The surface this binder covers is a mostly greasy patch on a small domain. It has three parts: the target's first few residues, a loop rich in aromatic and other nonpolar side chains, and one face of the helix that follows. The target is a PB1 domain-containing protein from Daphnia, and the sequence shown may be only one domain of it. PB1 domains are best known for pairing with other proteins.

Target sequence: MPRPIVVKCHLTTHKDEGIEIRRFHYPFLNIPSVAVLKDYVRTLYTQLKGEKLEFLYLDDDNERVVFSTDDELELAWLEVTESEDPKQQLQLYVCVSSGQHGQ

The binder is a 91-residue minibinder. Starting design: LSSREEAIKGVKELLKEVDKYPDDAKFNVKIEFLGHVFPMTVDGLKLKYDLKVLLEVLEEYPNLPVSFSLRVSAVDGNGEILLREIKYKAQ

Predicted structure:
């Protein structure tokens, strides 16, 4: 049965008390590149417009893994879409890499 | 019709057109959104699957926040036959 991928997006650039969580579908037929997915996320969160972003995902071992290449993103994408669990979502952690402060 | 209702109608009509071809027929698909362009060639079985996914999203999520266009052509020898172009404009 066809099912759209759901991305659970965690904005993790804030302190724990300020974590923002959004869910969205990616309805398109392609698997996005890292650059494309960043543009998509900036569309959803206009406060991120112009920011340098770093993506991480939560793998099957509950490890946060950096998306550094399109091949790494494709692997994470396929883990979700090929899973037997119909409720599985791609968990995406978004960090702003410029101007970080320890507040 | 709203842009969403027009897109839903277009995807349903495109599914009907694709159904006229064998499952192993080839189609050129071009998706554009956010200034990105994604050309691909897929067979009819995969295309029907992907169009059903798109249709489900359009029908279940009335406020998809990203505009897109989708152009699908059947491969015909060294050329192609345009089947449909579908556009969705986000609010």
């Amino acid at each position: 049965m066809p099912r759209p991928i759901v991305v659970k997006c965690h904005l993790t650039t804030h302190k724990d008390e300020g974590i923002e969580i959004r869910r969205f579908h990616y309805p398109f037929l392609n698997i996005p590149s890292v650059a494309v997915l960043k543009d998509y996320v900036r569309t959803l969160y206009t406060q991120l417009k112009g920011e340098k972003l770093e993506f991480l995902y939560l793998d099957d071992d509950n490890e946060r893994v950096v998306f550094s290449t399109d091949d790494e993103l494709e692997l994470a994408w396929l883990e979700v879409t090929e899973s037997e669990d119909p409720k599985q979502q791609l968990q995406l952690y978004v960090c702003v890499s410029s101007g970080q402060h320890g507040q | 019709l709203s842009s969403r209702e027009e897109a839903i109608k277009g995807v349903k009509e495109l599914l009907k057109e694709v159904d006229k071809y064998p499952d192993d027929a080839k189609f050129n698909v071009k998706i554009e959104f956010l200034g990105h362009v994604f050309p691909m060639t897929v067979d009819g079985l995969k295309l029907k699957y992907d169009l059903k996914v798109l249709l489900e999203v359009l029908e279940e999520y009335p406020n998809l926040p990203v505009s897109f266009s989708l152009r699908v052509s059947a491969v015909d020898g060294n050329g192609e036959i345009l089947l449909r172009e579908i556009k969705y404009k986000a609010q």

On the target, the patch comprises Met1 to Pro4, His25 to Asn30, and the helix residues Ala35, Val36, Asp39, Tyr40, Thr43 and Leu44. In the starting design, the binder's Phe33 sits among Tyr26, Phe28 and Val36, its Leu34 rests on Asp39, Tyr40 and Thr43, and its His36 touches Val36 and hydrogen-bonds to Asp39. The binder's second helix covers the target's first residues, with Tyr49 on Pro2 and Val53 on Pro2, Arg3 and Pro4.

Nothing here was measured in a lab: the structures are computed, and each effect was called from a structure prediction model's own score for the interface. Whether any of these designs really binds is unknown. Each step starts from the best design so far, called the reference.

## Step 1: positions 31 and 34

Q: If Ile31Val and Leu34Ser were made together, would you call the predicted result a stronger or weaker binder?

A: Weaker, by prediction, so the reference stays as it was. In the reference, the binder's Ile31, on its first strand, touches the target's Leu29, and Leu34, in the loop just after, covers Asp39, Tyr40 and Thr43. The model can't place the mutant with confidence, so its contacts can't be read. Both new side chains are smaller, and serine is polar too, which probably leaves less nonpolar cover. The pair doesn't show which mutation costs more.

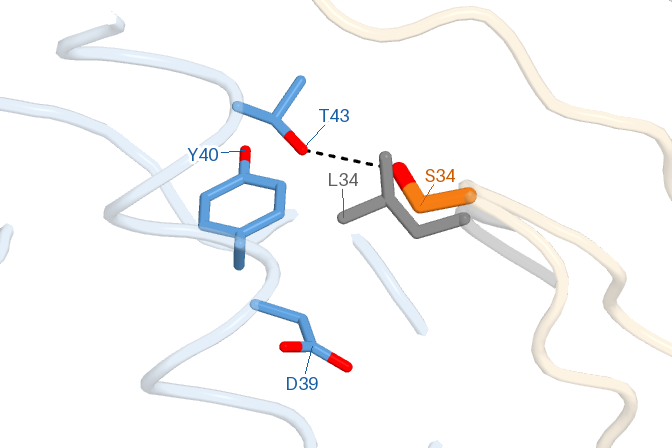
Leu34Ser beside the target's Asp39, Tyr40 and Thr43, with the old side chain in gray, the new one in orange and the target in blue. Each close-up shows one of several predicted models, with close polar atoms joined by dashes; the text follows the consensus of the predictions, so the two can differ.

## Step 2: positions 38 and 65

Q: Is predicted binding to the target worse or better with Phe38Lys and Pro65Asn?

A: Worse, and the reference is kept. Phe38, on the binder's second strand, lies against the target's Asn30 and Val36. Pro65, in a loop, rests on Leu44 of the target's helix. The mutant has no reliable modelled placement, so the contacts don't say whether the lysine, the asparagine or both are responsible.

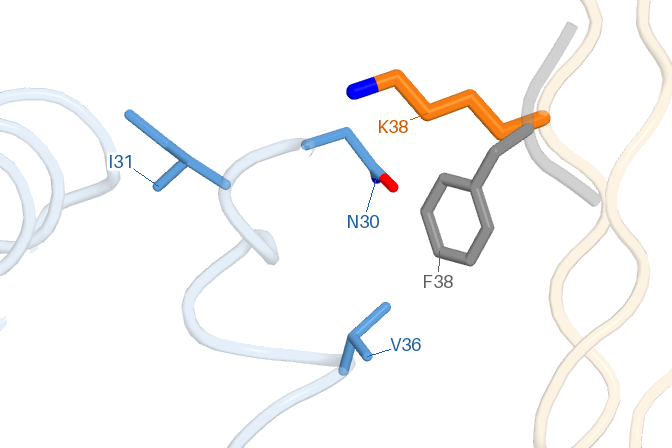
Phe38Lys near the target's Asn30, Ile31 and Val36.

## Step 3: position 70

Q: Should I expect Leu70Met to leave predicted binding intact, or change it?

A: Change it, for the better. Leu70, on the binder's third strand, has no steady contact with the target, whereas Met70 reaches Phe28. Methionine is longer and more flexible than leucine, which may be what lets it get there. Elsewhere, His36 picks up Ala35 and Val53 picks up Leu29, while Ile31, Leu34 and Phe38 each give up a contact. Leu70Met is carried forward, and this design is the new reference.

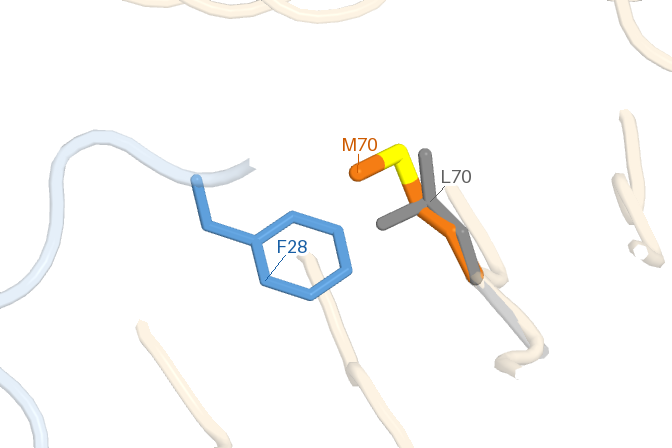
Leu70Met beside the target's Phe28.

## Step 4: positions 36 and 57

Q: What's the predicted effect of His36Phe with Val57Ala on binding?

A: Negative, and strongly so; the reference stands. His36, on the second strand, touches the target's Ala35 and Val36 and hydrogen-bonds to Asp39. Val57, on the second helix, rests on Pro4 and Pro27. The mutant's pose is too uncertain to read. Phenylalanine can't make a side-chain hydrogen bond to Asp39, which is a likely part of the cost, but alanine also shrinks the cover over the prolines, and the two aren't separated.

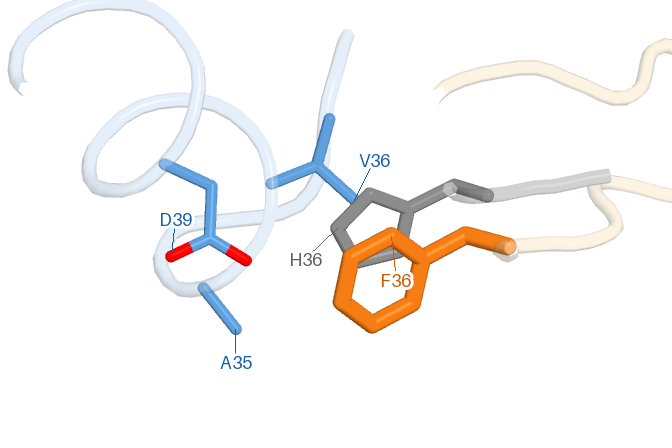
His36Phe near the target's Ala35, Val36 and Asp39.

## Step 5: positions 64 and 66

Q: How do Leu64Met and Val66Tyr alter the way the binder is predicted to recognise the target?

A: Recognition worsens, and neither mutation is kept. These residues share a loop of the binder. Leu64 only grazes the target's His25 and Tyr40, while Val66 sits firmly on Tyr40 and Thr43. With both changed, the model offers no dependable pose. Tyrosine is much larger than valine and may not fit the space beside Tyr40, though the methionine could contribute too.

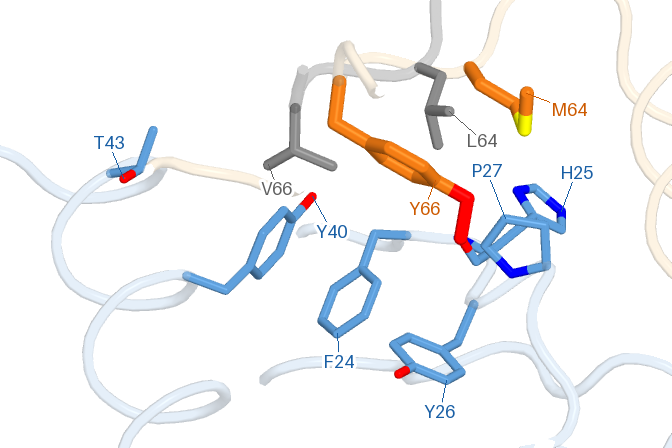
Val66Tyr and Leu64Met near the target's Phe24, His25, Tyr26, Pro27, Tyr40 and Thr43.

## Step 6: positions 33 and 68

Q: If Phe33Asn and Phe68Leu were made, would you call the predicted result a stronger or weaker binder?

A: Much weaker, by prediction, so the reference is unchanged. Phe33 now touches five target residues: Tyr26, Pro27, Phe28, Val36 and Tyr40. Phe68, on the third strand, adds a contact with Phe28. The mutant's placement isn't trustworthy. Swapping a large aromatic ring for small, polar asparagine in such nonpolar surroundings is a plausible main cause, but Phe68Leu removes a ring as well.

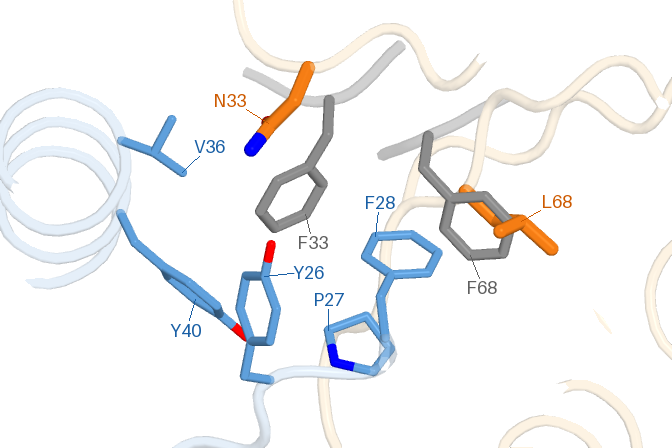
Phe33Asn and Phe68Leu, laid onto the earlier design's pose, near the target's Tyr26, Pro27, Phe28, Val36 and Tyr40.

## Step 7: positions 33 and 56

Q: Is predicted binding worse or better with Phe33Ile and Glu56Lys?

A: Worse, and the reference stays. This time the model does place the mutant. Ile33 keeps Phe28 and Tyr40 but loses Tyr26, Pro27 and Val36, and the binder's Met70 also lets go of Phe28. On the second helix, Lys56 still touches Pro4, as Glu56 did. Isoleucine is nonpolar but smaller than phenylalanine and has no ring, so it probably covers less of the patch. The charge reversal at 56 may matter too.

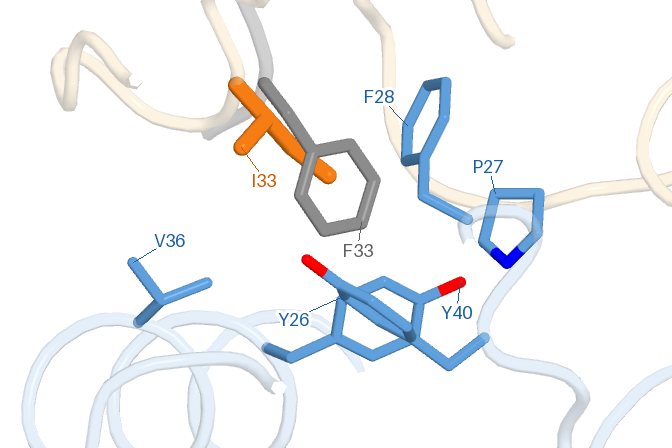
Phe33Ile near the target's Tyr26, Pro27, Phe28, Val36 and Tyr40.

## Step 8: positions 34 and 36

Q: Should I expect Leu34Tyr and His36Trp to leave predicted binding intact, or change it?

A: Change it, much for the worse; the reference holds. Leu34 covers the target's Asp39 and Tyr40, and His36 contacts Ala35 and Val36 while hydrogen-bonding to Asp39. No confident pose replaces that arrangement. Histidine can carry a positive charge close to acidic Asp39, and tryptophan can't, which may be part of the loss. The added bulk at both positions is another candidate.

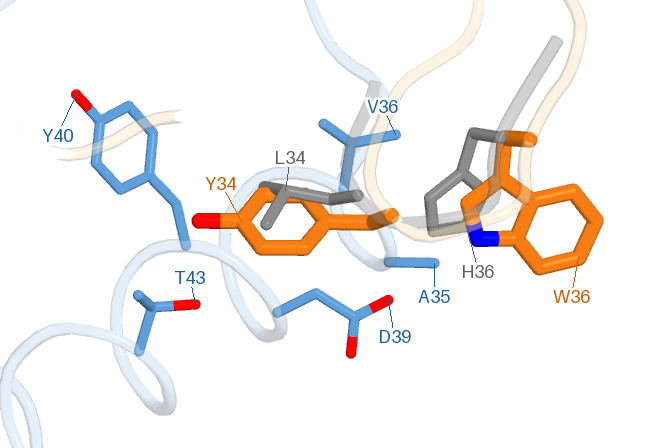
His36Trp and Leu34Tyr, laid onto the earlier design's pose, near the target's Ala35, Val36, Asp39, Tyr40 and Thr43.

## Step 9: positions 50 and 56

Q: What's the predicted effect of Asp50Glu with Glu56Tyr on binding?

A: Neutral. The result is comparable to before, so the reference isn't replaced. Both positions are on the second helix. Asp50 touches the target's Leu29; Glu50 does too, and its side chain also hydrogen-bonds to Leu29's backbone. Tyr56 keeps Glu56's contact with Pro4. Glutamate has aspartate's charge on a longer side chain, which probably helps it reach, yet the extra bond brings no predicted gain here.

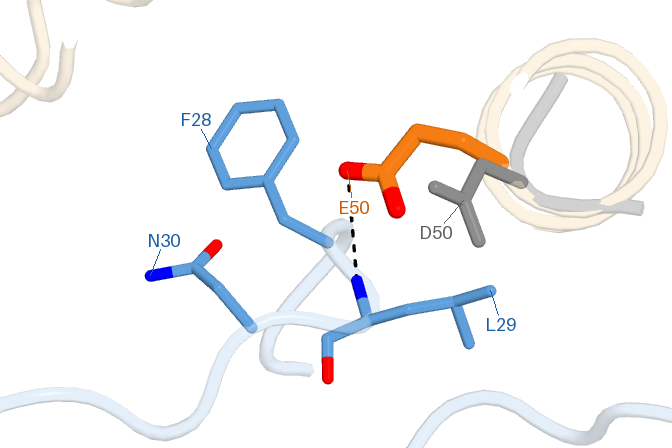
Asp50Glu near the target's Phe28, Leu29 and Asn30.

## Step 10: positions 49 and 65

Q: How do Tyr49Lys and Pro65Asn alter the way the binder is predicted to recognise the target?

A: Recognition worsens, and the reference is retained. Tyr49, on the second helix, sits on the target's Pro2, but Lys49 finds no steady contact. Asn65 still touches Leu44, as Pro65 did. The hydrogen bond from the binder's Tyr61 to His25 also disappears. An aromatic ring suits a proline better than a charged, flexible lysine does, so position 49 is the likelier culprit, though not a proven one.

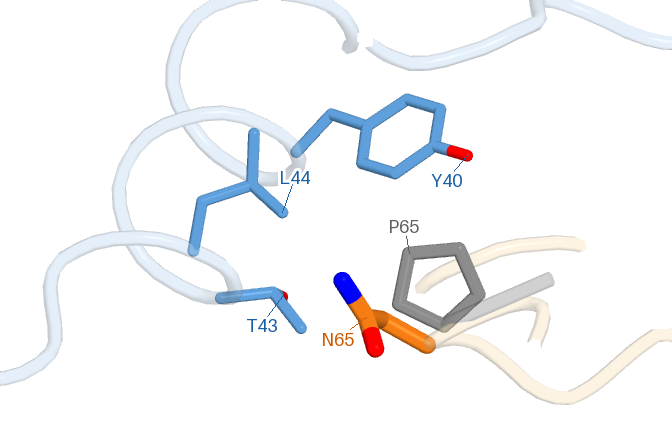
Pro65Asn near the target's Tyr40, Thr43 and Leu44.

## Step 11: position 31

Q: If Ile31Val were made on its own, would you call the predicted result a stronger or weaker binder?

A: Weaker, by prediction, and the reference remains. With no partner, the effect belongs to this mutation. In the present reference, Ile31 touches the target's Phe28, and Val31 does the same, so the list of contacts doesn't explain the drop. Valine is slightly smaller, and it may simply fill the space beside Phe28 less well.

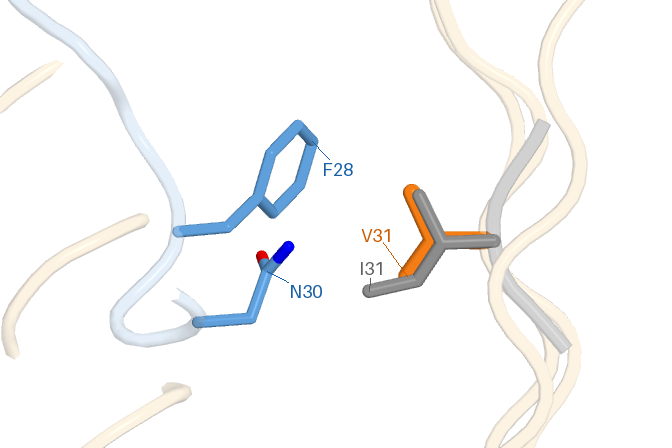
Ile31Val near the target's Phe28 and Asn30.

## Step 12: positions 49 and 54

Q: Is predicted binding worse or better with Tyr49Leu and Leu54Tyr?

A: Worse, so neither is carried forward. Tyr49 rests on the target's Pro2, while Leu54, further along the same helix, makes only marginal contact with Pro27 and Phe28. The mutant can't be placed reliably. Leu49 stays nonpolar but lacks the ring that faces Pro2, a possible reason for the loss. The larger tyrosine at 54 could equally be disruptive.

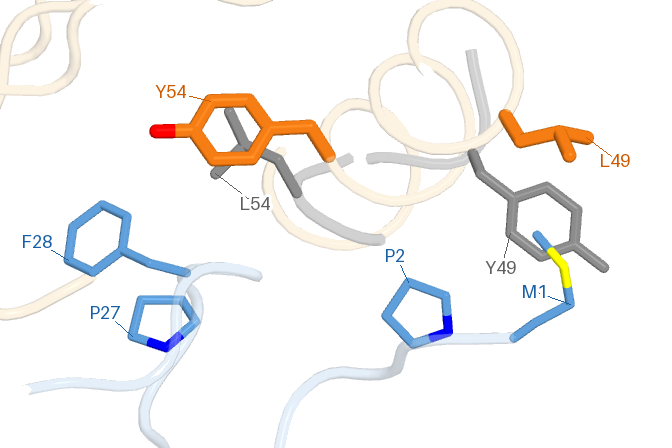
Leu54Tyr and Tyr49Leu near the target's Met1, Pro2, Pro27 and Phe28.

## Step 13: positions 54 and 64

Q: Should I expect Leu54Ile and Leu64Ile to leave predicted binding intact, or change it?

A: Change it, for the worse; the reference stays put. Ile54 makes a firmer contact with the target's Phe28 than Leu54 did, and Ile64 still only grazes Tyr40. The losses are elsewhere: Phe33 drops Tyr40, His36 drops Ala35 and Met70 drops Phe28, while Tyr49 gains Leu29. These changes of side-chain shape seem to shift neighbouring contacts, but the two can't be told apart.

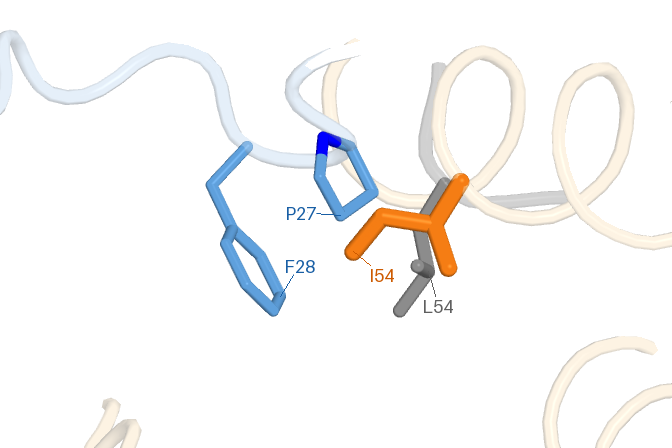
Leu54Ile near the target's Pro27 and Phe28.

## Step 14: positions 38 and 61

Q: What's the predicted effect of Phe38Asn with Tyr61Asp on binding?

A: Positive, and by a large margin. Asn38 gives up Phe38's contact with the target's Val36. Asp61, in a loop, keeps both the contact and the hydrogen bond that Tyr61 made to His25. The binder's Lys46 also gains a hydrogen bond to Asn30. An acidic side chain suits a histidine, which can carry positive charge, so Asp61 may help, but the pair doesn't divide the credit. Both mutations are carried forward in the new reference.

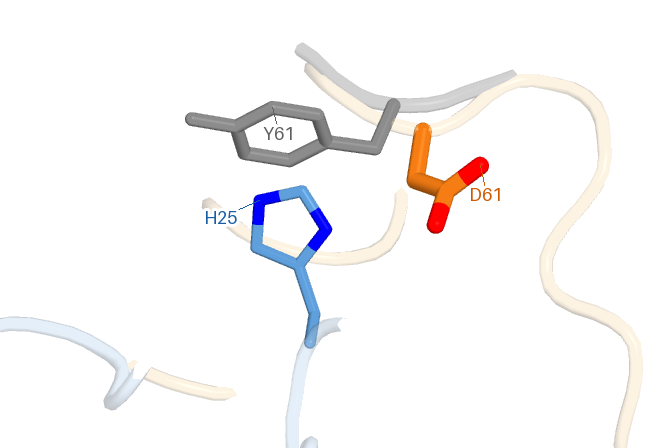
Tyr61Asp beside the target's His25.

## Step 15: position 52

Q: How does Lys52Glu alter the way the binder is predicted to recognise the target?

A: Recognition is essentially unchanged, and the reference keeps its lysine. Lys52, on the second helix, touches the target's Met1; Glu52 barely reaches it. Reversing the charge and loosening the contact make little predicted difference, which suggests that neither counts for much at this spot.

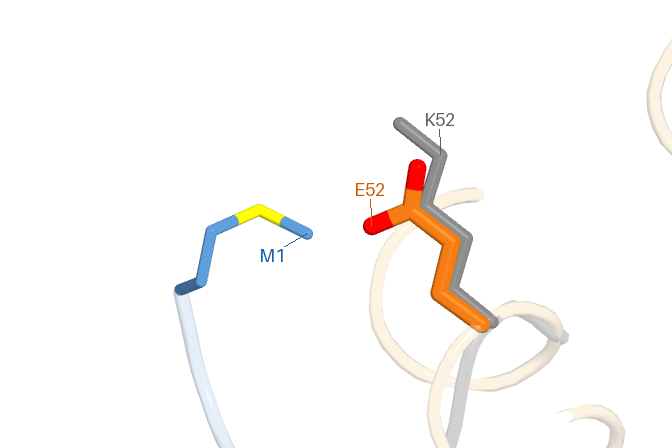
Lys52Glu near the target's Met1.

## Step 16: positions 50 and 56 again

Q: If Asp50Glu and Glu56Tyr were made on the present reference, would you call the predicted result a stronger or weaker binder?

A: Much weaker, by prediction, and the reference stands. The same pair was neutral in step 9, before Asn38 and Asp61 were in place. Asp50 touches the target's Leu29 and Glu56 touches Pro4, as they did then, but now the mutant has no dependable pose. The contacts don't explain why the background matters so much.

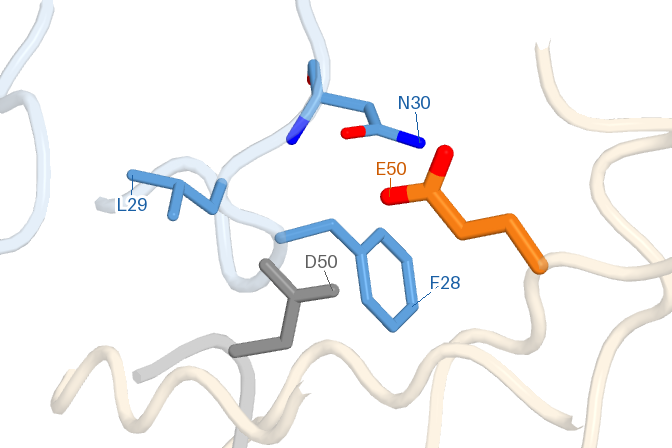
Asp50Glu, laid onto the earlier design's pose, near the target's Phe28, Leu29 and Asn30.

## Step 17: positions 50 and 54

Q: Is predicted binding worse or better with Asp50Glu and Leu54Val?

A: Much worse, so the reference is kept. Asp50 contacts the target's Leu29, and Leu54 lightly touches Pro27 and Phe28. The model again gives no placement worth reading. Valine is smaller than leucine and may leave a gap, but the contacts can't assign the loss to either mutation.

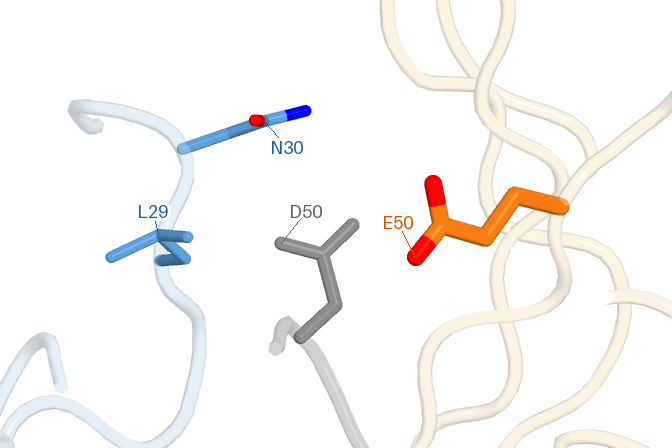
Asp50Glu, laid onto the earlier design's pose, near the target's Leu29 and Asn30.

## Step 18: positions 52 and 53

Q: Should I expect Lys52Met and Val53Ser to leave predicted binding intact, or change it?

A: Change it, for the worse; the reference is unchanged. Met52 holds on to the target's Met1, just as Lys52 did. Val53 touches Pro2, Pro4 and Leu29, but Ser53 keeps only Leu29. The Lys46 hydrogen bond to Asn30 goes as well. Serine is small and polar, a poor match for the prolines, so it looks the likelier cause, without being isolated.

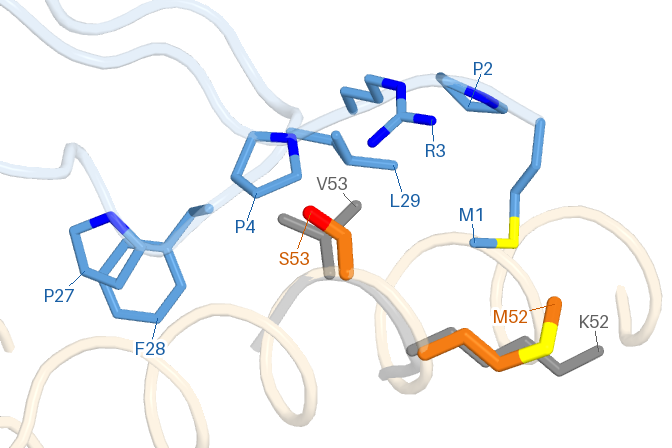
Val53Ser and Lys52Met near the target's Met1, Pro2, Arg3, Pro4, Pro27, Phe28 and Leu29.

## Step 19: positions 50 and 52

Q: What's the predicted effect of Asp50Glu with Lys52Met on binding?

A: Positive. Glu50 keeps the target's Leu29, adds Phe28, and its side chain hydrogen-bonds to Leu29's backbone. Met52 still touches Met1, and Val53 gains Phe28. The Lys46 hydrogen bond to Asn30 is lost, so it doesn't seem essential. The longer glutamate probably helps through its added reach, but the pair shares the credit. Both mutations are carried forward, and this design becomes the reference.

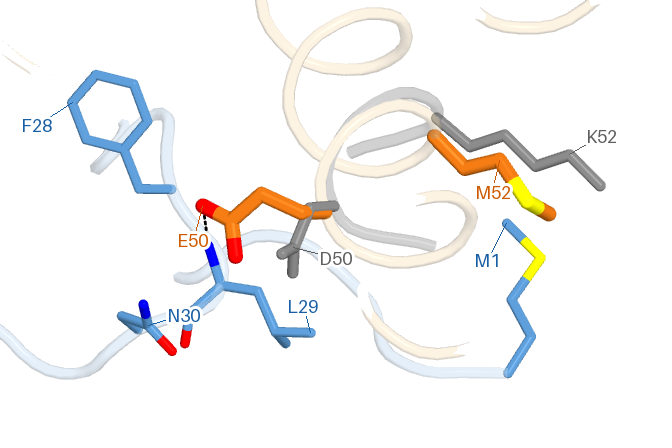
Asp50Glu and Lys52Met near the target's Met1, Phe28, Leu29 and Asn30.

## What this target wants from a binder

The design from step 19 is the best overall, predicted to bind far better than the start. It carries Phe38Asn, Asp50Glu, Lys52Met, Tyr61Asp and Leu70Met.

Final design: LSSREEAIKGVKELLKEVDKYPDDAKFNVKIEFLGHVNPMTVDGLKLKYELMVLLEVLEEDPNLPVSFSMRVSAVDGNGEILLREIKYKAQ

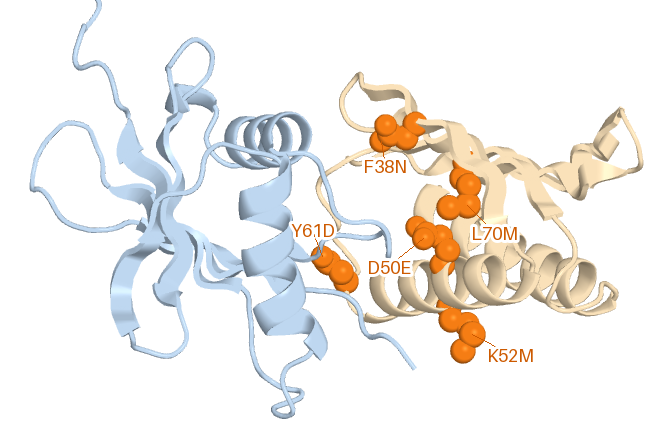
The whole final complex, with the target in pale blue, the binder in pale orange and the side chains that differ from the start as orange spheres.

The predictions favor a large aromatic at binder position 33, where phenylalanine meets Tyr26, Pro27, Phe28, Val36 and Tyr40. Asparagine and isoleucine both came out worse there, each alongside another mutation. Position 31 favors isoleucine over valine, the clearest negative lesson because that change was tested alone. Methionine at 70, also tested alone, is favored for reaching Phe28.

Near the target's helix, histidine at 36 looks worth keeping for its bond to Asp39, and leucine at 34 for its nonpolar cover. Their replacements all fared worse, but always in pairs. At 61, aspartate pairs well with His25 in the model, though its gain came together with asparagine at 38. Position 38 evidently doesn't need its aromatic ring, even if lysine there was in a losing pair.

Against the target's first residues, the predictions favor tyrosine at 49 and valine at 53, both facing prolines. Position 52 is tolerant of a charge change. Glutamate at 50 is favored only in the right company: it gained with methionine at 52, but failed with tyrosine at 56 or valine at 54 on the same background.

What to avoid, then, is shrinking or adding polarity to the nonpolar side chains at 33 and 53, giving up the histidine at 36, and disturbing leucines 54 and 64, whose light contacts belie how poorly every set that changed them fared. Most of these cautions rest on paired mutations, so single changes would be the natural next test.